The surface we are looking at was mostly a sheet of beta strands, with a stretch of loop beside it, on an LptE family protein from Cytophagales. It mixed charged, polar and nonpolar side chains, and the binder covering it was an antibody Fv. Every structure and effect described here was predicted, and none rests on a binding measurement.

The target sequence: MTINNFTLQTAGGPANLPLDLTERLKEYYQRYTNLKVIPSGGDLVLEGAIAGYDLVAVAPTATDQAGLNRLQITVQVRFTNNKDDTKSFEQPFSFYQDFPQNQTLSQNESRLVPKILDQIILDVFNKTAADW

The starting antibody: VH: DVQLQESGPSLVKPSQTLSLTCSVTGDSVSSNSWSWIRKFPGNRLEYMGYVSNNGSPRYNPSLKSRISITRDTSKNQYYLDLNSVTTEDTATYYCANFGGVYWGQGTLVTVSA VL: DIVLTQSPATLSVTPGNSVSLSCRASQSVRDFLHWYQQKSHESPRLLIKYADIRESGIPSRFRGRGRGTRFRLSINSVETEDFGMYFCQQVYESPRTFGGGTKLEIK

A model of the two together, with the target as the first chain:
């Protein structure tokens, strides 16, 4: 399996986010599969980009006195199975974490980004590894 | 500031190859994925395909036998080649980044004998 | 391919009034739907990404909503600069596809 470096295709987000995602993906497949992760020439190829890094306000409910901020990350993933192209796909994956509006993104980013990436990685893994 | 500019012929004869260039400034062509989209008379848009940051393309299956999308990282350009054109390929052709944030101005290509 | 059906095809409105444009997908695209504006002689402009997130620099009078197969673009208090074509695009499944467009014109 080859996992190519992900890129940044959005204006927002930490500069190291694509590399962090790439390294976390490599570690996940190495830990939870018998696949050999190799730099190039793999029968399975995983690649993509950070397509969105968005901070939005979530309106308070009738029972809440304060609203939330939502950090949403979207990753575009391209998976190629060179042995069976019917298993190849290209699809976005997204997840989010909320934090109180009285706090800044910089106060929460180092805590929330790993949680968001872990879920995106799990979703990608489940899509790629249905029979492995 | 990212800018995209299409260039190429405005008139192509049937059965020939339509070849277009997109020049990218303000970003490296090797650090993103880049698309071709066309707009037919009557305002119908078709996503033709893209080339990824590693140079690997993906094509709309309706065009797969006729389309090629390539790049030249040294010129910071990417290209569209559409083979065996017919009058039904008459459209305005746009280059855009994969996310759809940056678009060229578009170039009208007429396929006519 | 996922088919996007936009309605109405043409919408005539007096500036200052509000409108709502519809986009319907042939199967679920979750929230992976974008909205574009294209004025005469201009390139498409991304307005709304991922169903309800405004792109940077887009006025707050533009609002997207929807999930699954049904999506709407609302424009509160239409301004003269808003007239033109509006397209939805799904980015969930390859090939990416566009709707047929809604023309917003002055009444």
């Amino acid at each position: 399996m080859t996992i190519n470096n992900f890129t940044l295709q959005t204006a927002g987000g930490p500069a190291n986010l694509p590399l962090d995602l790439t390294e976390r993906l490599k570690e996940y497949y190495q830990r939870y599969t018998n696949l050999k992760v190799i730099p190039s020439g793999g029968d399975l190829v995983l690649e993509g980009a950070i397509a969105g890094y968005d901070l939005v306000a979530v309106a308070p409910t009738a029972t809440d006195q304060a609203g939330l901020n939502r950090l949403q990350i979207t990753v575009q993933v391209r998976f190629t199975n060179n042995k069976d192209d019917t298993k190849s796909f290209e699809q976005p994956f997204s997840f989010y974490q909320d934090f109180p509006q009285n706090q800044t993104l910089s106060q929460n980013e180092s805590r929330l980004v790993p949680k968001i990436l872990d879920q995106i990685i799990l979703d990608v893994f489940n899509k790629t590894a249905a029979d492995w | 500031d990212v800018q995209l500019q299409e260039s190429g012929p405005s008139l192509v004869k049937p059965s020939q190859t339509l070849s277009l260039t997109c020049s990218v400034t303000g970003d490296s062509v090797s650090s993103n994925s880049w698309s071709w989209i066309r707009k037919f008379p009557g305002n119908r848009l078709e996503y033709m395909g893209y080339v990824s940051n590693n140079g690997s393309p993906r094509y709309n299956p309706s065009l797969k036998s006729r389309i090629s999308i390539t790049r030249d990282t040294s010129k910071n350009q990417y290209y569209l080649d559409l083979n065996s054109v017919t009058t039904e390929d008459t459209a305005t052709y746009y280059c855009a980044n994969f996310g759809g944030v940056y678009w060229g101005q578009g170039t009208l290509v007429t396929v006519s004998a | 391919d996922i088919v996007l059906t936009q309605s109405p095809a043409t919408l005539s409105v007096t500036p200052g009034n509000s409108v709502s444009l519809s986009c319907r997908a042939s199967q679920s695209v979750r929230d992976f739907l974008h909205w574009y504006q294209q004025k005469s002689h201009e390139s498409p402009r991304l307005l709304i990404k991922y169903a309800d997130i405004r792109e940077s620099g887009i006025p707050s009078r533009f609002r997207g909503r929807g999930r699954g197969t049904r999506f709407r673009l609302s424009i509160n208090s239409v301004e003269t600069e808003d007239f033109g074509m509006y397209f939805c695009q799904q980015v969930y499944e390859s090939p990416r596809t566009f709707g047929g467009g809604t023309k917003l014109e002055i009444k």

HC and LC mark the antibody's heavy and light chains, each numbered sequentially, and residues without either label belong to the target. At the start, the heavy chain touched Thr7 and Gln9 in the loop, along with Glu47, Gln76, Arg78 and Glu90 on the strands. The light chain covered Asp54, Val56, Thr74 and the run from Gln91 to Ser94. Each candidate was compared with the baseline, meaning the best design up to that point.

We begin with HC S33G in CDR-H1 and HC F98D in CDR-H3, together predicted to be harmless. HC Ser33 had hydrogen-bonded to Gln9 and HC Phe98 had rested against Gln76, whereas both replacements merely grazed Gln9. Those two contacts seemed to contribute little, though opposing effects could have cancelled. The baseline stayed.

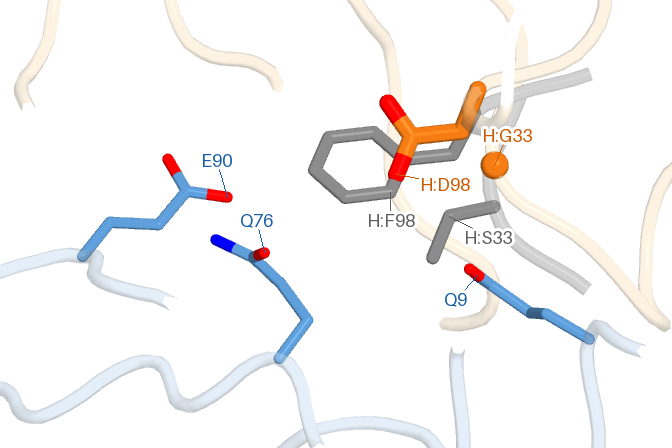
HC S33G and HC F98D near Gln9, Gln76 and Glu90, with old side chains gray, new ones orange and target residues blue. Here and below, any dashes link polar atoms that lie close in one sampled model; the discussion ignores those that don't recur across predictions.

Next came HC P57K and HC R58T in CDR-H2, a pair predicted to improve binding. HC Arg58 had pressed its positive charge against Arg78; the threonine instead hydrogen-bonded to both Arg78 and Glu90. HC position 57 only brushed Arg78 before and after, and HC Ser56 lost a backbone hydrogen bond to it. Relief of charge repulsion was a plausible explanation, although the edits were not tested separately. Both entered the baseline.

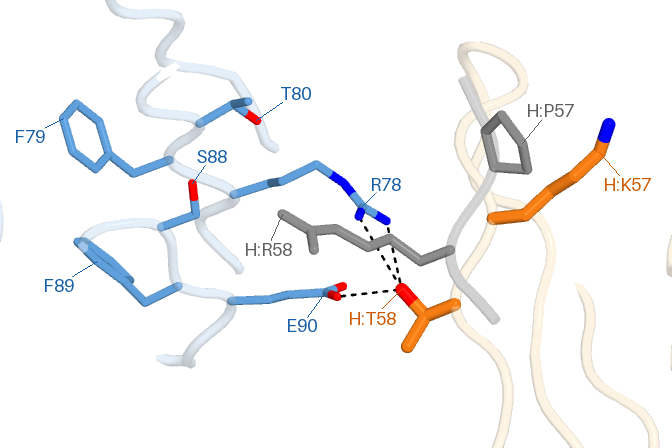
HC P57K and HC R58T beside target residues including Arg78 and Glu90.

In the same loop, HC S56D gave a large predicted loss. The serine had lain against Arg78, and with aspartate the antibody could not be placed with confidence. An acid might seem a natural partner for arginine, but Glu47 was also nearby and may have repelled it.

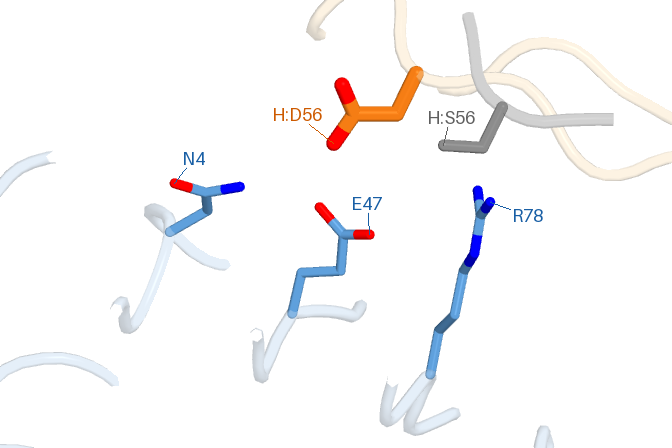
HC S56D with Asn4, Glu47 and Arg78.

A candidate combining HC S33T with LC Y50V, in CDR-L2, scored far below the baseline. The original residues had supplied a hydrogen bond to Gln9 and packing on Thr74, and the variant had no reliable pose. Valine may have been too short to replace the ring, but either edit could have been responsible.

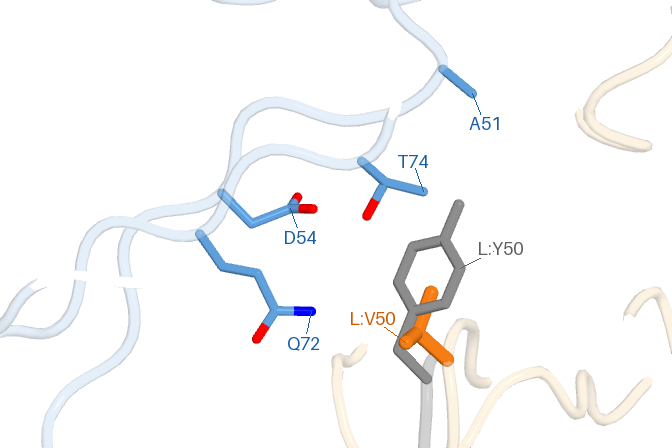
LC Y50V near Ala51, Asp54, Gln72 and Thr74.

HC T58L was expected to hurt. Leucine still lay against Arg78 and Glu90 but could not hydrogen-bond to them. LC Ser94 picked up a bond to Glu90, while HC Tyr50 lost its own and LC Tyr92 came off Gln91. This charged pair apparently preferred a hydroxyl to a purely nonpolar neighbour.

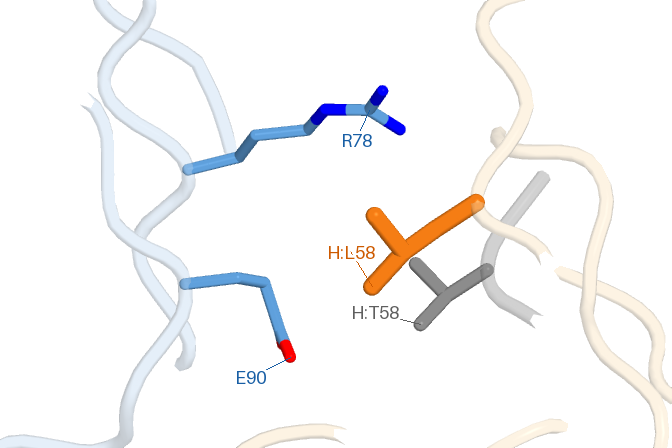
HC T58L against Arg78 and Glu90.

Two CDR-H2 edits, HC Y50V and HC S56Q, were together predicted to impair binding severely. The tyrosine had both packed against Glu90 and hydrogen-bonded to it, and the serine had touched Arg78. No trustworthy pose emerged, so we cannot tell whether the missing ring, the longer glutamine or both were to blame.

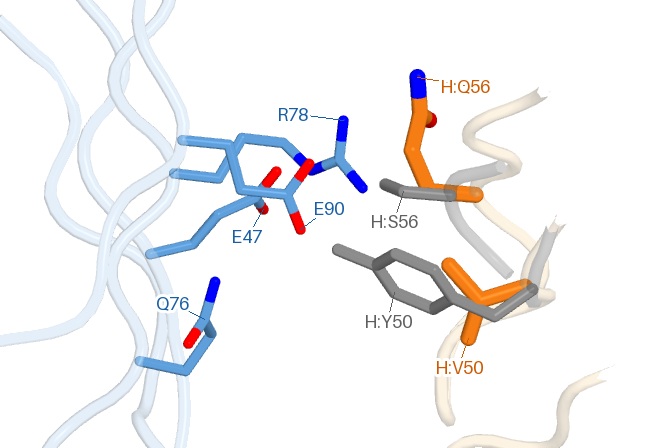
HC Y50V and HC S56Q laid onto the earlier design's pose, with Glu47, Gln76, Arg78 and Glu90.

Over in CDR-L2, LC I53S was predicted to be very harmful. Isoleucine had covered Asp54 and Val56, and with serine the model no longer settled on a convincing complex. A small polar side chain probably made a poor cover for the hydrophobic valine.

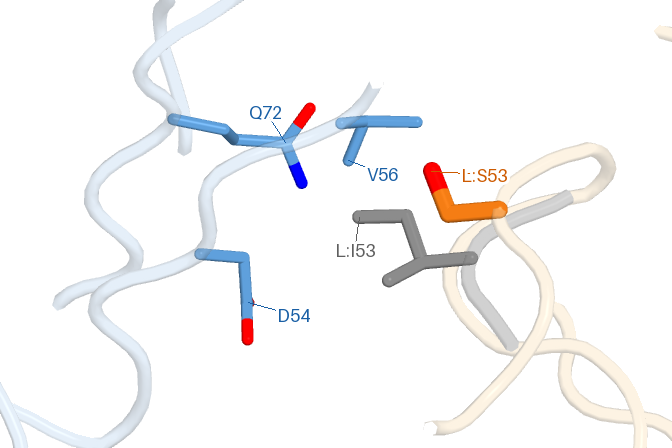
LC I53S near Asp54, Val56 and Gln72.

LC S94P, in CDR-L3, produced a predicted gain. The serine had no consistent contact with the target, while proline packed against Glu90. Besides adding that contact, proline restricts the backbone and may have steadied the loop. This edit was carried forward.

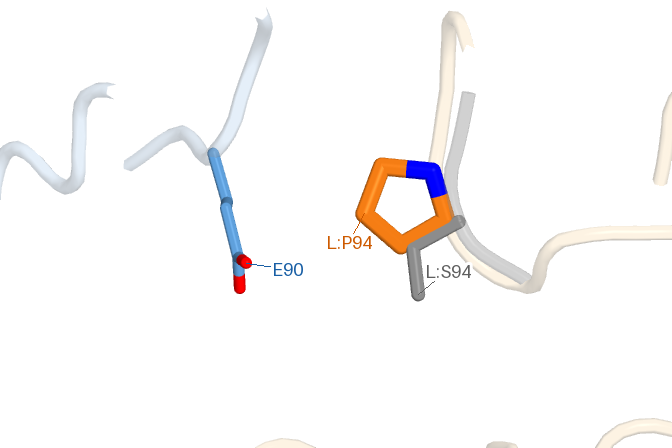
LC S94P beside Glu90.

Back in CDR-H1, HC S33W scored far above the baseline. Where serine had offered a hydrogen bond to Gln9, tryptophan made a backbone hydrogen bond there and spread across Gln9, Gly48, Ala49, Gln76 and Arg78. Glycine and alanine leave room on a sheet's surface, and the broad indole ring likely filled it.

The neighbours adjusted too. HC Ser31 gained a backbone hydrogen bond to Gln9 and LC Tyr50 bonded to the backbone of Ala51, while HC Asn53 lost a bond to Thr7 and HC Ser56 its packing on Arg78. The tryptophan joined the baseline.

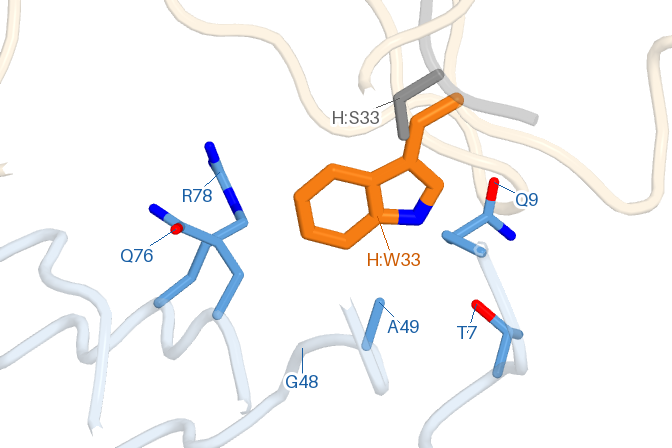
HC S33W among Thr7, Gln9, Gly48, Ala49, Gln76 and Arg78.

HC Y50K was predicted to impair binding. By now the tyrosine hydrogen-bonded to both Arg78 and Glu90. Lysine formed a salt bridge with Glu90 but brought positive charge close to Arg78, which lost its contacts with HC Trp33 and HC Thr58. The salt bridge apparently could not pay for that disruption.

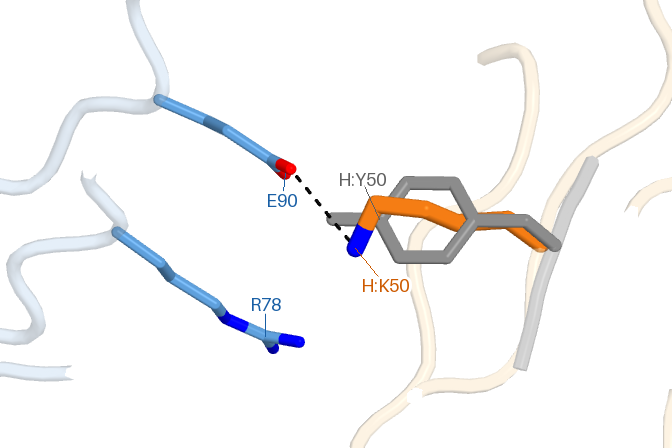
HC Y50K with Arg78 and Glu90.

For LC Y92P, in CDR-L3, the result was a large predicted loss. Tyrosine had covered Gln91 and Pro92, but proline reached only Pro92. The heavy chain gained contacts with Asn4, Asn5 and Arg78, yet both backbone bonds to Gln9 vanished and HC Trp33 left Arg78. Such distant changes suggested that the whole antibody had shifted.

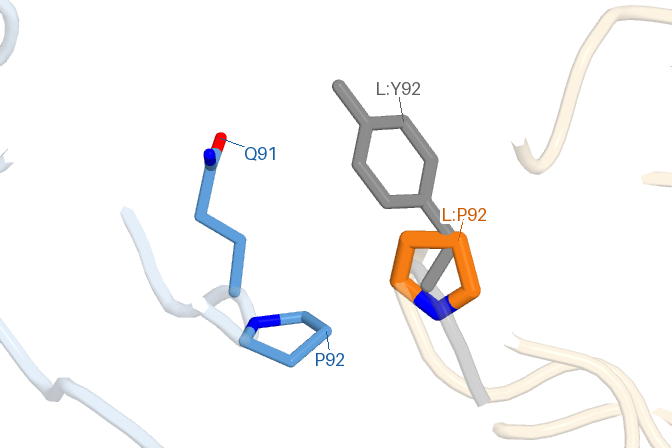
LC Y92P near the target's Gln91 and Pro92.

The candidate carrying HC T58E scored below the baseline. Glutamate traded threonine's two hydrogen bonds for a salt bridge with Arg78 and an unfavourable approach to Glu90. This mirrored the lysine at HC position 50: beside two opposite charges, attracting one seemed to mean repelling the other.

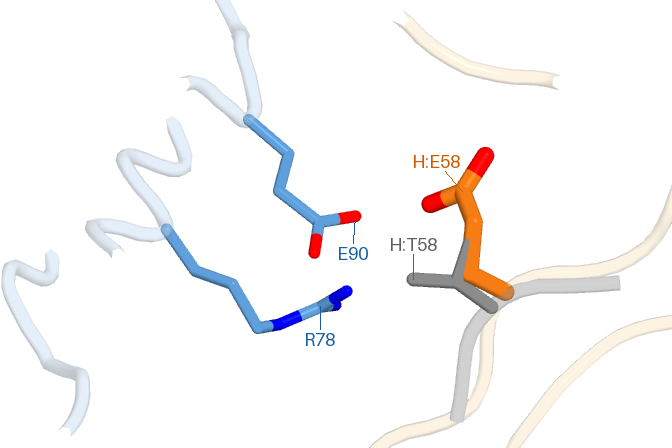
HC T58E with Arg78 and Glu90.

HC S31G, in CDR-H1, was predicted to be harmless. The hydrogen bond to Gln9 came from the backbone, so glycine kept it without any side chain. With no advantage, the edit was not adopted.

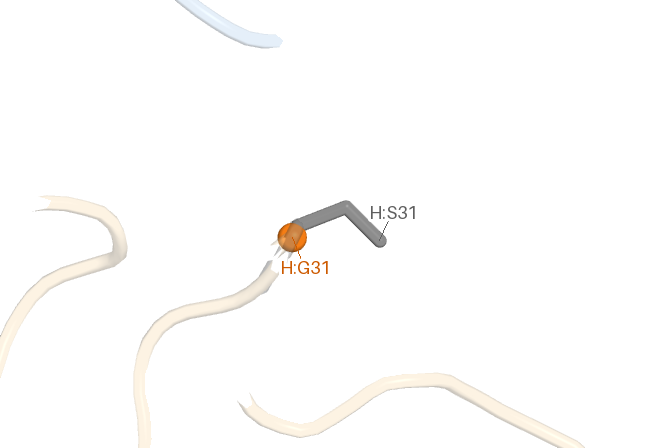
HC S31G, with no target residue close enough to be drawn.

LC I53P scored level with the baseline, which stayed unchanged. Proline packed on Asp54 and Val56 just as isoleucine had. Set beside the serine result, this suggested that the site needed nonpolar contact more than one particular shape.

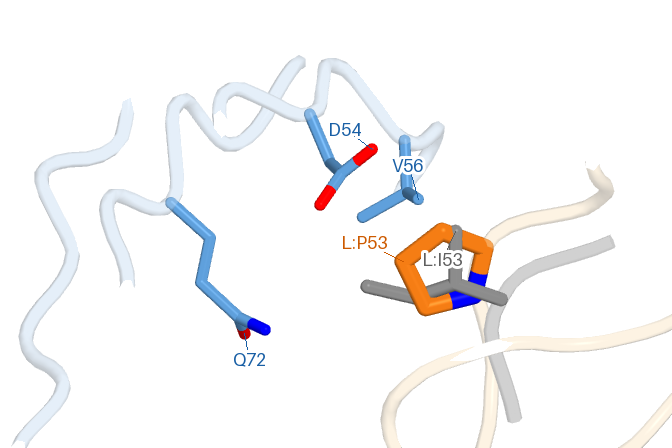
LC I53P near Asp54, Val56 and Gln72.

HC S31N was expected neither to help nor to hurt. The backbone bond to Gln9 again survived, reinforcing the idea that this side chain mattered little. We kept the serine.

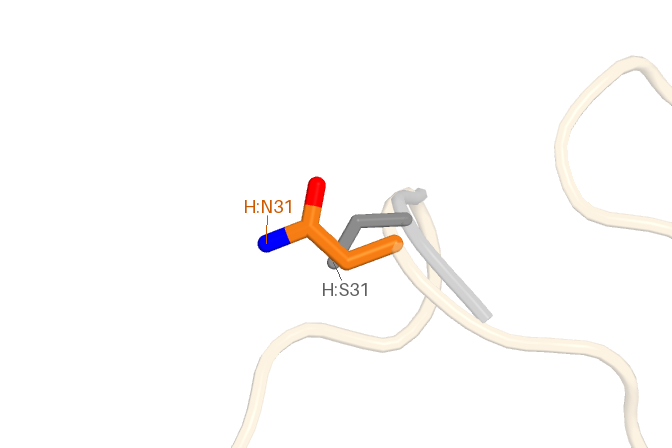
HC S31N, with no target residue near enough to appear.

With LC Y50F there was no clear predicted gain or loss. Removing the hydroxyl cost the hydrogen bond to the Ala51 backbone, but the ring packed on Ala51 and stayed on Thr74. Elsewhere, HC Ser56 replaced HC Trp33 against Arg78. The hydroxyl looked dispensable, though the baseline retained it.

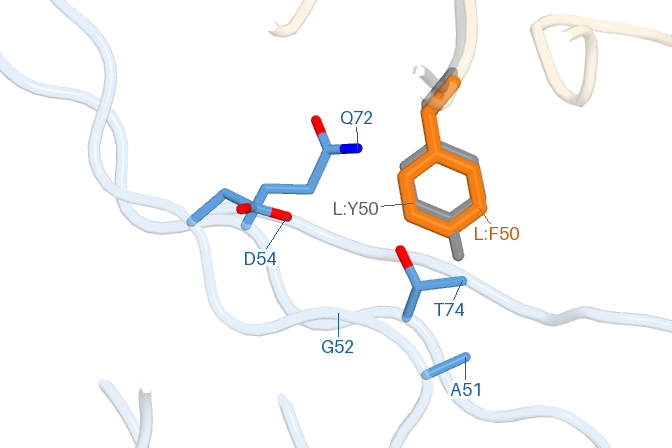
LC Y50F among Ala51, Gly52, Asp54, Gln72 and Thr74.

Pairing LC F32V in CDR-L1 with LC Y50D was predicted to be harmful. LC Phe32 had spanned Pro92, Phe93 and Ser94, whereas valine touched only Pro92. The aspartate gave up the tyrosine's contacts with Ala51 and Thr74 and sat near the like-charged Asp54. The heavy chain gained contacts with Asn4 and Asn5, but HC Ser31 lost its bond to Gln9, HC Trp33 left Arg78 and LC Tyr92 left Pro92. Lost packing and repulsion were both plausible causes, and the pair could not separate them.

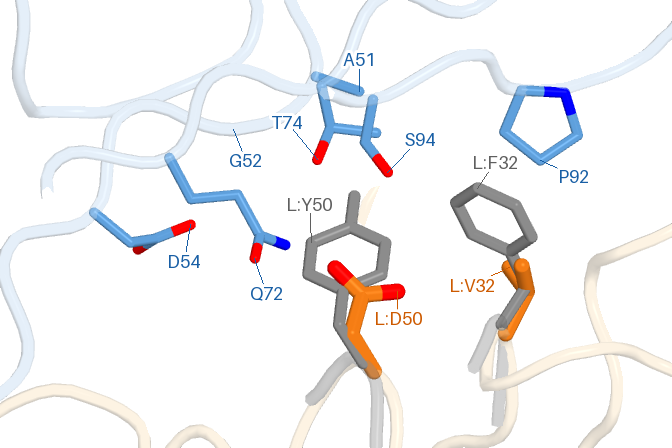
LC F32V and LC Y50D with target residues including Asp54, Thr74, Pro92 and Ser94.

The best design overall therefore carried HC S33W, HC P57K, HC R58T and LC S94P. It scored far above the starting antibody, and its interface was predicted with confidence.

Its sequence: VH: DVQLQESGPSLVKPSQTLSLTCSVTGDSVSSNWWSWIRKFPGNRLEYMGYVSNNGSKTYNPSLKSRISITRDTSKNQYYLDLNSVTTEDTATYYCANFGGVYWGQGTLVTVSA VL: DIVLTQSPATLSVTPGNSVSLSCRASQSVRDFLHWYQQKSHESPRLLIKYADIRESGIPSRFRGRGRGTRFRLSINSVETEDFGMYFCQQVYEPPRTFGGGTKLEIK

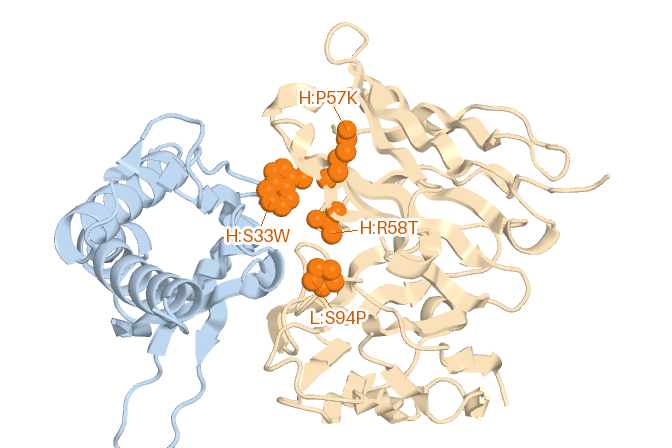
The whole final complex, with the target pale blue, the binder pale orange and side chains that differ from the start as orange spheres.

So what did this target want from a binder? The predictions favored a broad aromatic side chain at HC position 33, lying over Gly48 and Ala49 between Gln9, Gln76 and Arg78. Around Arg78 and Glu90, they favored neutral hydrogen-bonding residues, tyrosine at HC position 50 and threonine at HC position 58, with proline at LC position 94 against Glu90. Serine remained the safest choice at HC position 56, where it ended up bonded to Glu47, while HC position 31 worked through its backbone and tolerated both edits.

On the light chain, the predictions favored nonpolar cover for Val56 from position 53 and tyrosine at position 92 over Gln91 and Pro92. Rings at LC positions 32 and 50 also looked worth keeping, although their removal was only tested alongside other edits. The things to avoid were new charges at HC positions 50, 56 and 58, leucine in place of the bridging threonine, and side chains too small or polar to maintain the light chain's packing.